Reshaping a nanobody against ribosomal protein L14

The target was 50S ribosomal protein L14, a component of the large ribosomal subunit, from the bean tribe Phaseoleae. The site was a patch of beta strands and neighboring loops, where hydrophobic side chains lay among several lysines.

The target sequence, which may be one domain of the protein: MRTVLKVVDNSGAKKVMCIQALKGKKGARLGDTIIASVKEAHPNGKVKKGKVVYGVVVRAAMQKGRCDGSEVKFDDNAVVLVDKQGQPIGTRVFGPVPHELRQKKHVKILTLAGHIA

The starting nanobody: QVQLAESGGGLVQAGGSLRLSCAASGRTSNIIYQGWFRQAPGKERDFVAGIGVEGGTTYYADSVKGRFTITRDNYKNTLYLQMDSLKPEDTAVYYCKGTTLDYRTGELYDVWGQGTLVTVSS

Here is the predicted structure of the unmutated complex.
């Protein structure tokens, strides 16, 4: 699997390259935990280029339908970095995240986000 | 446990080529990512190139893009770095890194080799 994702938290990483999903072998889907390598990082950040990290996919370019007939789609692929227990490394999440993350038990990410879609 | 051993370093003239190898032994089936890093005297260890084991996706530092090629033989569990058009600034100790995933616990673990010296003379 070969996907570059934008990091949308204040962990210090800018972009990551997806290595694999933590469970399963398919590509990164919304709400999945992935294992990725840091492709770009802020010079003074907590994470360094080439470090392997966990992340939760919070935006995907594919359209996402909801049961009420509404649609949510995003213009990018975005990830929030987490530890092995699924807790965010950073303290803030930027941009919209989908409310479907609650079903995947990523409540902390929703708490840190400014917009829930 | 996983152990990594680098080889292929040496002295080479500017413009020349070297190929580094990194043999993995032990519980190699858990390796999901490998990379090359380098450390010049008095400097921090810097990322050079990385490769995902399953998908083969590669990533390079800007300073080596187009000159270095990372590959992996997944059957032999051996990582390679082909270094072409070498410059004196490429002089460093080159380290092989592997990252393993324990599928039972989800835990990531990094392993480093001992390093191999590359010297590029003008």
């Amino acid at each position: 699997m070969r996907t570059v994702l934008k990091v949308v938290d204040n962990s210090g990483a800018k972009k990551v390259m997806c290595i694999q999903a933590l469970k399963g072998k398919k590509g990164a889907r919304l709400g999945d935990t992935i294992i990725a390598s840091v492709k770009e990082a802020h010079p003074n950040g907590k994470v360094k280029k080439g470090k392997v990290v966990y992340g939760v996919v919070v935006r995907a370019a594919m359209q996402k339908g909801r049961c009420d007939g509404s649609e949510v789609k995003f213009d990018d692929n975005a990830v929030v970095l987490v530890d092995k227990q699924g807790q965010p490394i950073g303290t803030r999440v930027f941009g919209p995240v989908p409310h479907e993350l609650r079903q995947k038990k990523h409540v902390k990410i929703l708490t840190l986000a400014g917009h829930i879609a | 446990q996983v152990q990594l051993a680098e080889s292929g370093g040496g002295l080479v003239q500017a413009g020349g080529s070297l190929r580094l190898s990194c043999a993995a032994s032990g519980r190699t089936s858990n390796i999901i990512y490998q990379g090359w890093f380098r450390q010049a005297p008095g400097k921090e260890r810097d990322f050079v190139a990385g490769i995902g084991v399953e998908g083969g996706t590669t990533y390079y530092a800007d300073s080596v893009k187009g000159r270095f090629t990372i590959t992996r033989d997944n059957y032999k569990n051996t990582l390679y770095l082909q270094m072409d058009s070498l410059k004196p600034e490429d002089t460093a100790v080159y380290y092989c890194k592997g990252t393993t995933l324990d599928y039972r616990t989800g835990e990531l673990y990094d392993v480093w080799g001992q390093g191999t010296l590359v010297t590029v003379s003008s």

Numbering runs sequentially along each chain rather than following an antibody scheme. All structures and effects on binding were computed, and none was tested experimentally.

In the starting model, the nanobody's CDR1 lay against the target's I19, I35 and V52, and CDR2 reached R2, M17 and K39. CDR3 ran past V52 and Y54 to K84, while the framework residues F37 and F47 covered the target's G50. Each variant was built on the running best and compared with it.

Given L101F, predicted binding to the target dropped sharply. The nanobody's L101, in CDR3, had rested against the target's I35, and with phenylalanine there the model found no convincing way to dock the two proteins. Both side chains are hydrophobic, so a wide, rigid ring may simply have fitted poorly where leucine sat. Leucine stayed.

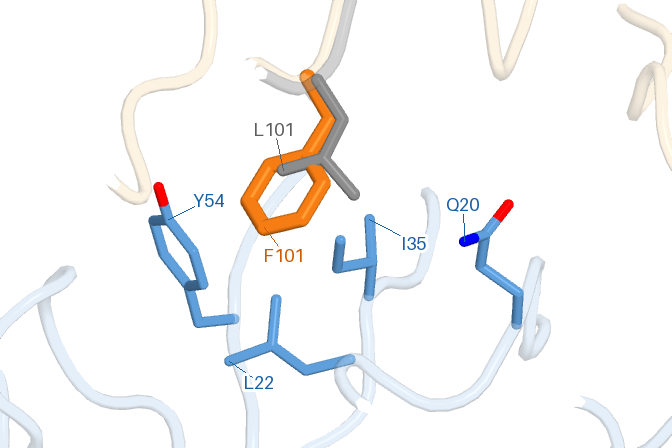
L101F laid onto the earlier design's pose, with the old side chain in gray, the new one in orange and the target's Q20, L22, I35 and Y54 in blue. Each close-up shows one of several predicted models, with close polar atoms joined by dashes; the text counts only contacts that most of the models share.

The L108M variant's modeled grip was far looser than before. L108, also in CDR3, had nestled among the target's I35, V52, V53 and Y54, with its backbone hydrogen-bonded to Y54. The methionine version had no reliable pose and was discarded. Methionine is similarly greasy but unbranched and more flexible, which suggested that this spot depended on shape as well as hydrophobicity.

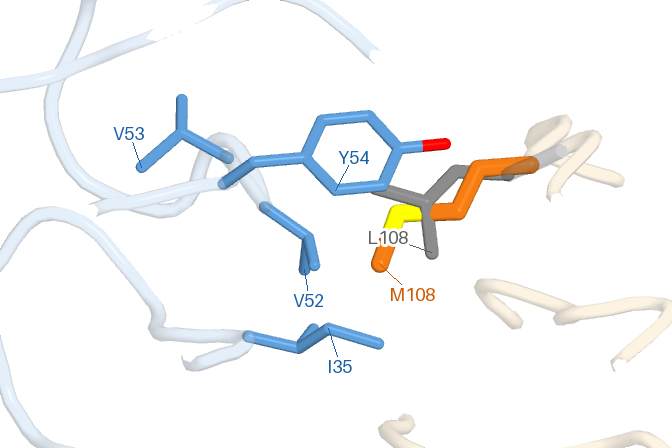
L108M laid onto the earlier design's pose, beside the target's I35, V52, V53 and Y54.

As far as predicted binding went, G106Y was beneficial. The CDR3 glycine had offered only a backbone hydrogen bond to the target's Y54. Tyrosine kept that bond and laid its ring against the target's L22 and K23, while the nanobody's Y59 picked up contact with M17. An aromatic ring can cover both a leucine and the hydrocarbon stem of a lysine, and that added packing probably helped. This variant became the running best.

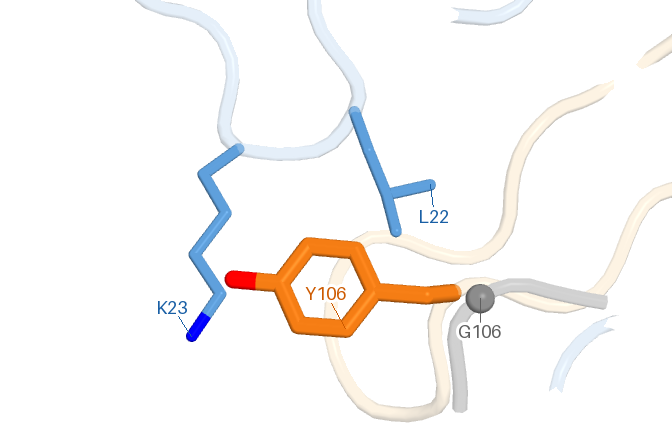
G106Y with the target's L22 and K23.

With Y106D, computed binding fell. The packing against the target's L22 and K23 and the backbone bond to Y54 disappeared, and the nanobody docked differently, with the aspartate forming a salt bridge to the target's K49. An acid can find a partner on a lysine-rich surface, but that pairing apparently did not make up for leaving the original arrangement. Tyrosine was kept.

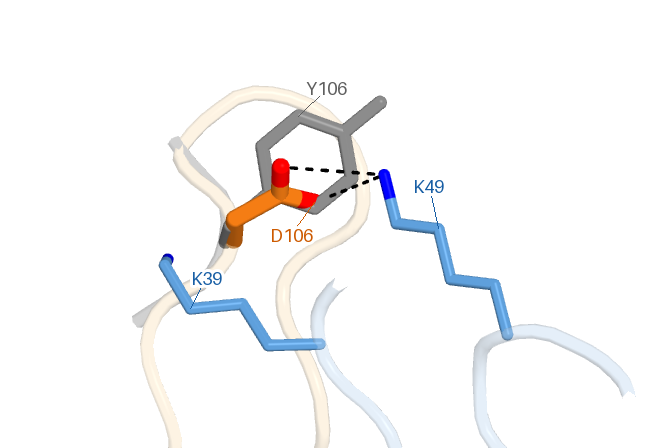
Y106D with the old binder laid onto the new pose, near the target's K39 and K49.

The variant combining K97M and T99M had a much weaker predicted hold. In CDR3, K97 had donated a hydrogen bond to the backbone of the target's G50, and T99 had sat against V52. No dependable pose emerged with the methionines. Losing the lysine's amine or crowding the threonine's place could each have been responsible, and the pair could not separate those possibilities. Neither mutation was kept.

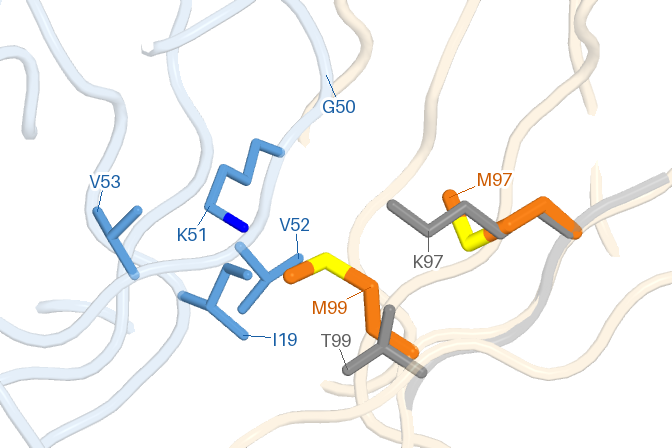
K97M and T99M laid onto the earlier design's pose, with the target's I19, G50, K51, V52 and V53.

For modeled binding, L108V was strongly detrimental. The leucine's fit against the target's I35 and V52 through Y54 gave way to a complex the model could not place with confidence. Valine is shorter and branches closer to the backbone, so it may have fallen short of that surface. Taken with the methionine result, this pointed to a need for leucine's particular reach and shape, and L108 remained.

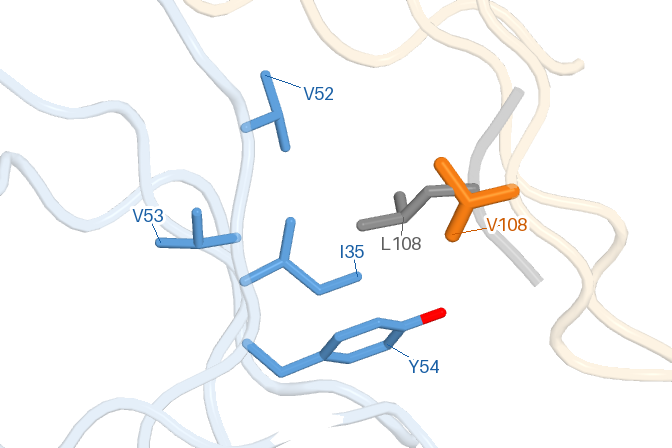
L108V laid onto the earlier design's pose, beside the target's I35, V52, V53 and Y54.

Given Y33G and T57V together, expected binding dropped steeply. Y33 in CDR1 had spanned the target's I19, S37 and V52, and T57 in CDR2 had touched M17. The variant yielded no trustworthy pose and was set aside. Removing a whole aromatic side chain was the more drastic change and the likelier cause, though the loss of threonine's hydroxyl could not be ruled out.

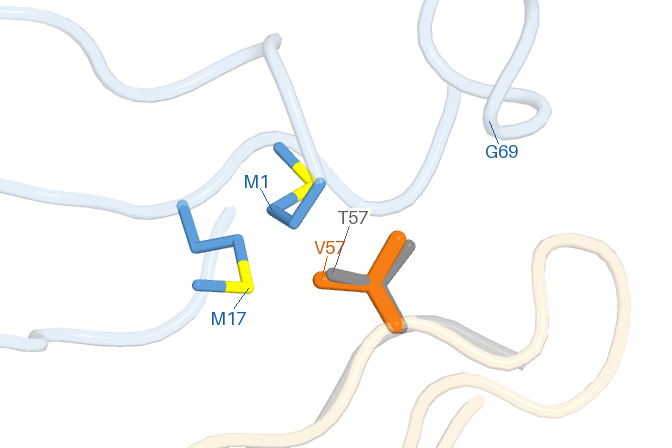
T57V laid onto the earlier design's pose, with the target's M1, M17 and G69.

The Y59V variant's predicted grip was looser than before. In the running best, this CDR2 tyrosine lay along the target's M17, S37, V38 and K39, hydrogen-bonding to S37 and to the backbone of V38. Valine made no lasting contact, the pose shifted, and the nanobody's I32 lost touch with the target's I19. Tyrosine's length and hydroxyl seemed to help hold the nanobody in position, so it stayed.

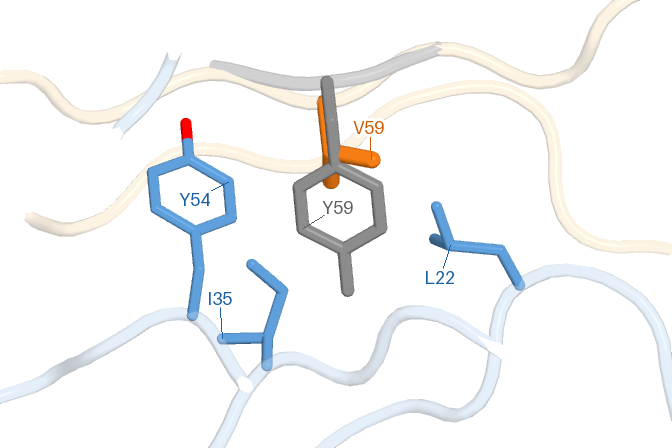
Y59V with the old binder laid onto the new pose, near the target's L22, I35 and Y54.

In terms of computed binding, G55R was an improvement. The CDR2 glycine had made no consistent contact, and the arginine only grazed the target's M1. Arginine is long enough to reach from the rim of an interface and offer hydrogen bonds, but so light a touch did not explain the gain. The mutation joined Y106 in the running best.

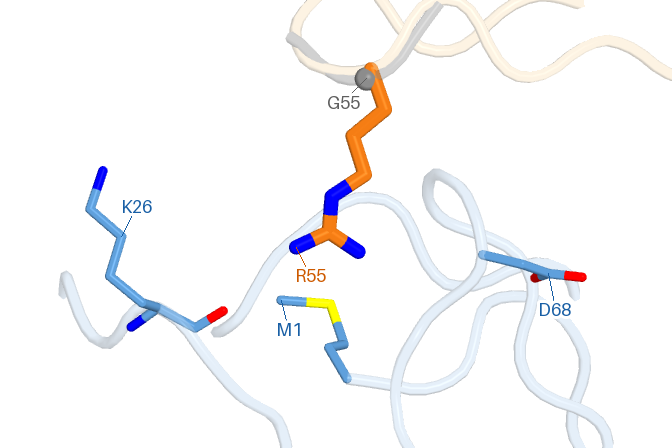
G55R with the target's M1, K26 and D68.

With E54S, predicted binding stayed about level. The CDR2 glutamate had just brushed the target's Q20, and serine made no persistent contact. The acid therefore seemed to contribute little at this edge of the site, and the running best was unchanged.

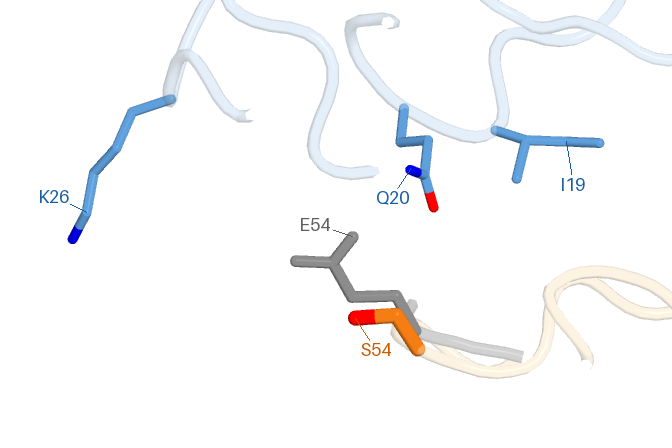
E54S with the target's I19, Q20 and K26.

The D110N variant's modeled hold was far weaker. D110 in CDR3 had only skimmed the target's K51, whereas asparagine made no stable contact and the nanobody adopted a different pose. The mutation removed a negative charge with little change in size. That charge may have attracted the target's lysines or supported the shape of CDR3, but the contacts alone did not account for so large an effect. Aspartate was retained.

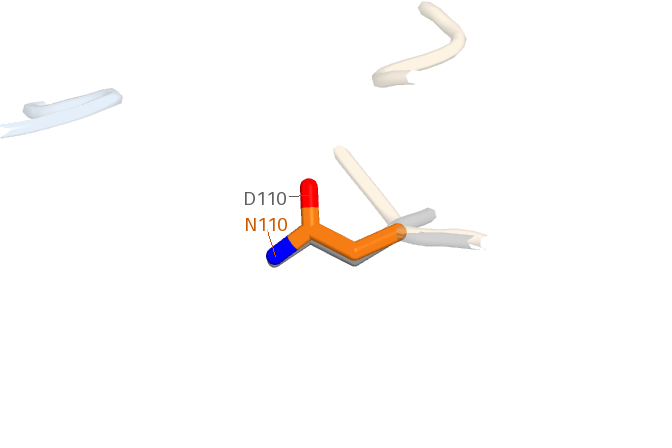
D110N with the old binder laid onto the new pose and no target residue close enough to be drawn.

As for predicted binding, E54T and T57W together were beneficial. T54 gave up the glutamate's faint contact with the target's Q20. Where T57 had touched the target's T3 and M17, tryptophan extended across C18 and I19 as well and hydrogen-bonded to the C18 backbone. The nanobody's R55 also gained hydrogen bonds to T3 and the C18 backbone, although Y59 lost its packing against S37. The broad ring offered a plausible explanation, but neither mutation was tried alone. Both entered the running best.

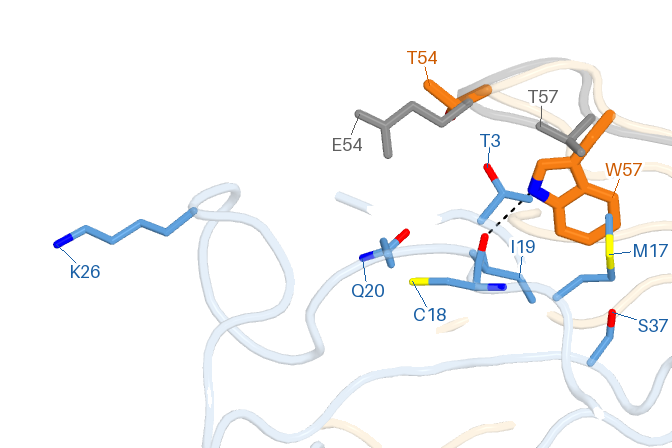
T57W and E54T with the target's T3, M17, C18, I19, Q20, K26 and S37.

Given L108D, computed binding fell heavily. No credible pose replaced the one in which leucine met the target's I35, V52, V53 and Y54. Burying a charge against this largely nonpolar patch would be costly, and aspartate, like methionine and valine, lacked leucine's shape. The mutation was discarded.

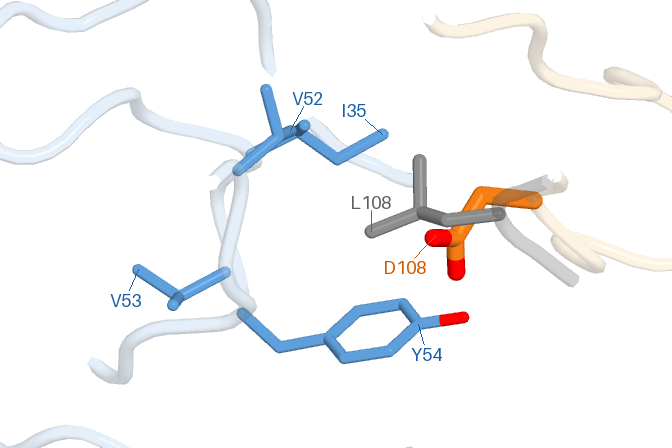
L108D laid onto the earlier design's pose, beside the target's I35, V52, V53 and Y54.

The Y106R variant's expected grip was much looser than before. Arginine preserved the backbone bond to the target's Y54 but lost the packing on L22 and K23. Farther away, the nanobody's I32 left I19, and R55 lost its bonds to T3 and C18. Glycine had been tolerated here, so missing packing was probably not the whole story, and a positive charge near the target's K23 may have been repelled. With both charged replacements faring worse, tyrosine remained.

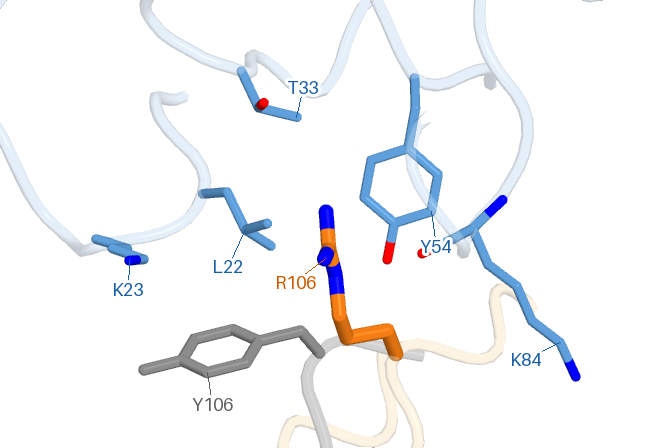
Y106R with the target's L22, K23, T33, Y54 and K84.

As far as modeled binding went, W57F was roughly neutral. Phenylalanine still covered the target's T3, M17 and I19 but lost the packing and hydrogen bond at C18. Meanwhile the nanobody's T54 gained a hydrogen bond to Q20, and R55 settled against I19. Either aromatic coverage mattered more than tryptophan's hydrogen bond, or the new contacts made up the difference. The running best kept tryptophan.

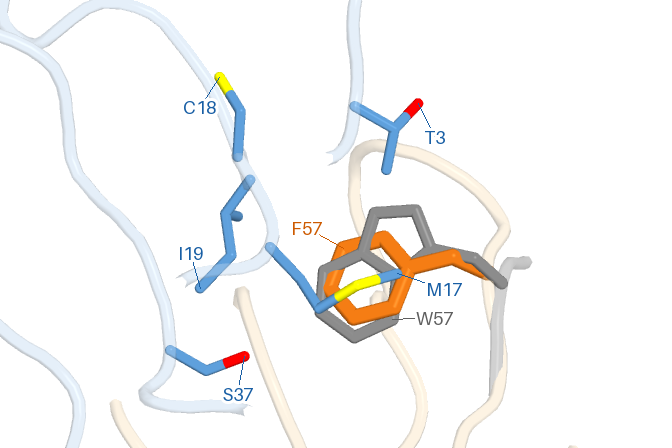
W57F with the target's T3, M17, C18, I19 and S37.

With I32T, predicted binding held about steady. The CDR1 isoleucine had touched the target's I19 and I35, and the smaller, more polar threonine reached only I35. The nanobody's Y33 gained contact with G50, and Y59 packed against S37 again, perhaps offsetting the loss. With no clear advantage to threonine, I32 stayed.

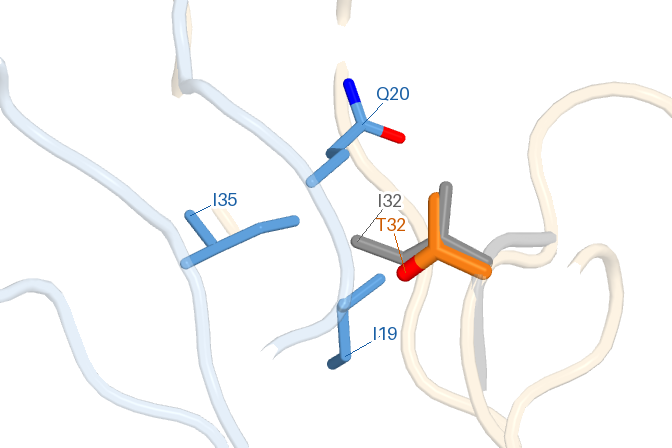
I32T with the target's I19, Q20 and I35.

The variant carrying Y33L and W57L had a far looser computed grip. L33 still met the target's I19 but no longer S37 or V52, and L57 kept T3 and M17 while losing I19 and all contact with C18. The nanobody's I32 also lost I19 and R55 lost its bonds to T3 and C18, though Y59 regained packing on S37. Leucines apparently could not cover what the rings had, but the blame could not be assigned to either position. Neither mutation was kept.

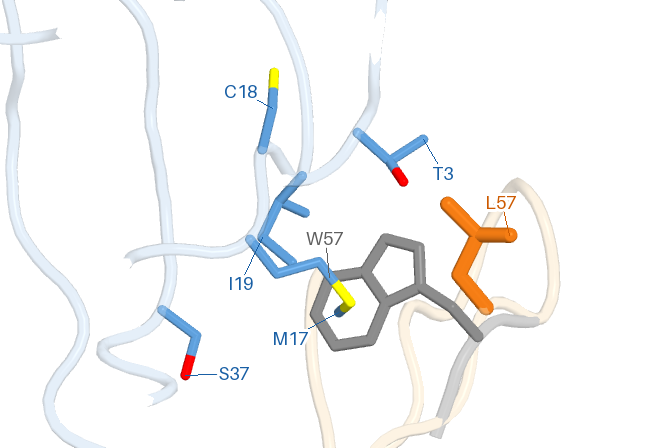
W57L with the target's T3, M17, C18, I19 and S37.

The best design overall carried E54T, G55R, T57W and G106Y. It was predicted to bind far better than the starting nanobody, and its interface was modeled with confidence.

The final sequence: QVQLAESGGGLVQAGGSLRLSCAASGRTSNIIYQGWFRQAPGKERDFVAGIGVTRGWTYYADSVKGRFTITRDNYKNTLYLQMDSLKPEDTAVYYCKGTTLDYRTYELYDVWGQGTLVTVSS

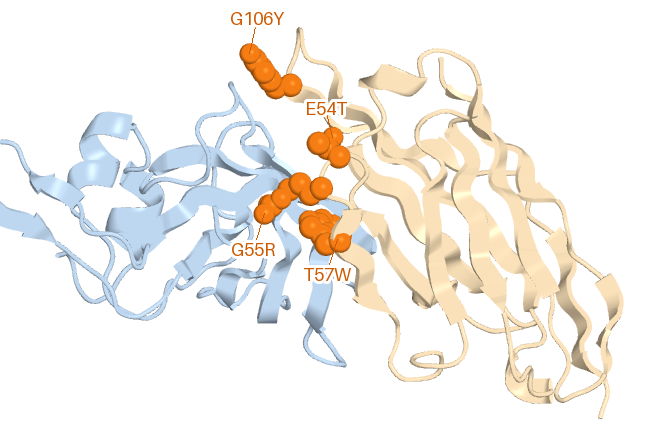
The whole final complex, with the target in pale blue, the nanobody in pale orange and the side chains that differ from the start as orange spheres.

The predictions favored a binder that fitted this target's hydrophobic strands closely. In CDR3, that meant leucine at 108 against the target's I35 and V52 through Y54, leucine at 101 against I35, and tyrosine at 106 over L22 and K23. In CDR2, they favored Y59 bonding to the target's S37 and V38, an aromatic ring at 57 over T3, M17 and I19, and R55, which in the final model bonded to M1, T3 and C18.

The nanobody's Y33, K97 and T99 looked worth preserving, though each was changed only as part of a pair, and D110 mattered more than its faint contact suggested. The framework phenylalanines and the salt bridge from E107 to the target's K84 were present in the final model but never varied. Positions 32 and 54 tolerated small polar side chains. The changes to avoid, by these predictions, were altering the shape of the CDR3 leucines, placing a charge at 106 or 108, neutralizing D110, and trading the interface's aromatic rings for smaller, nonaromatic side chains.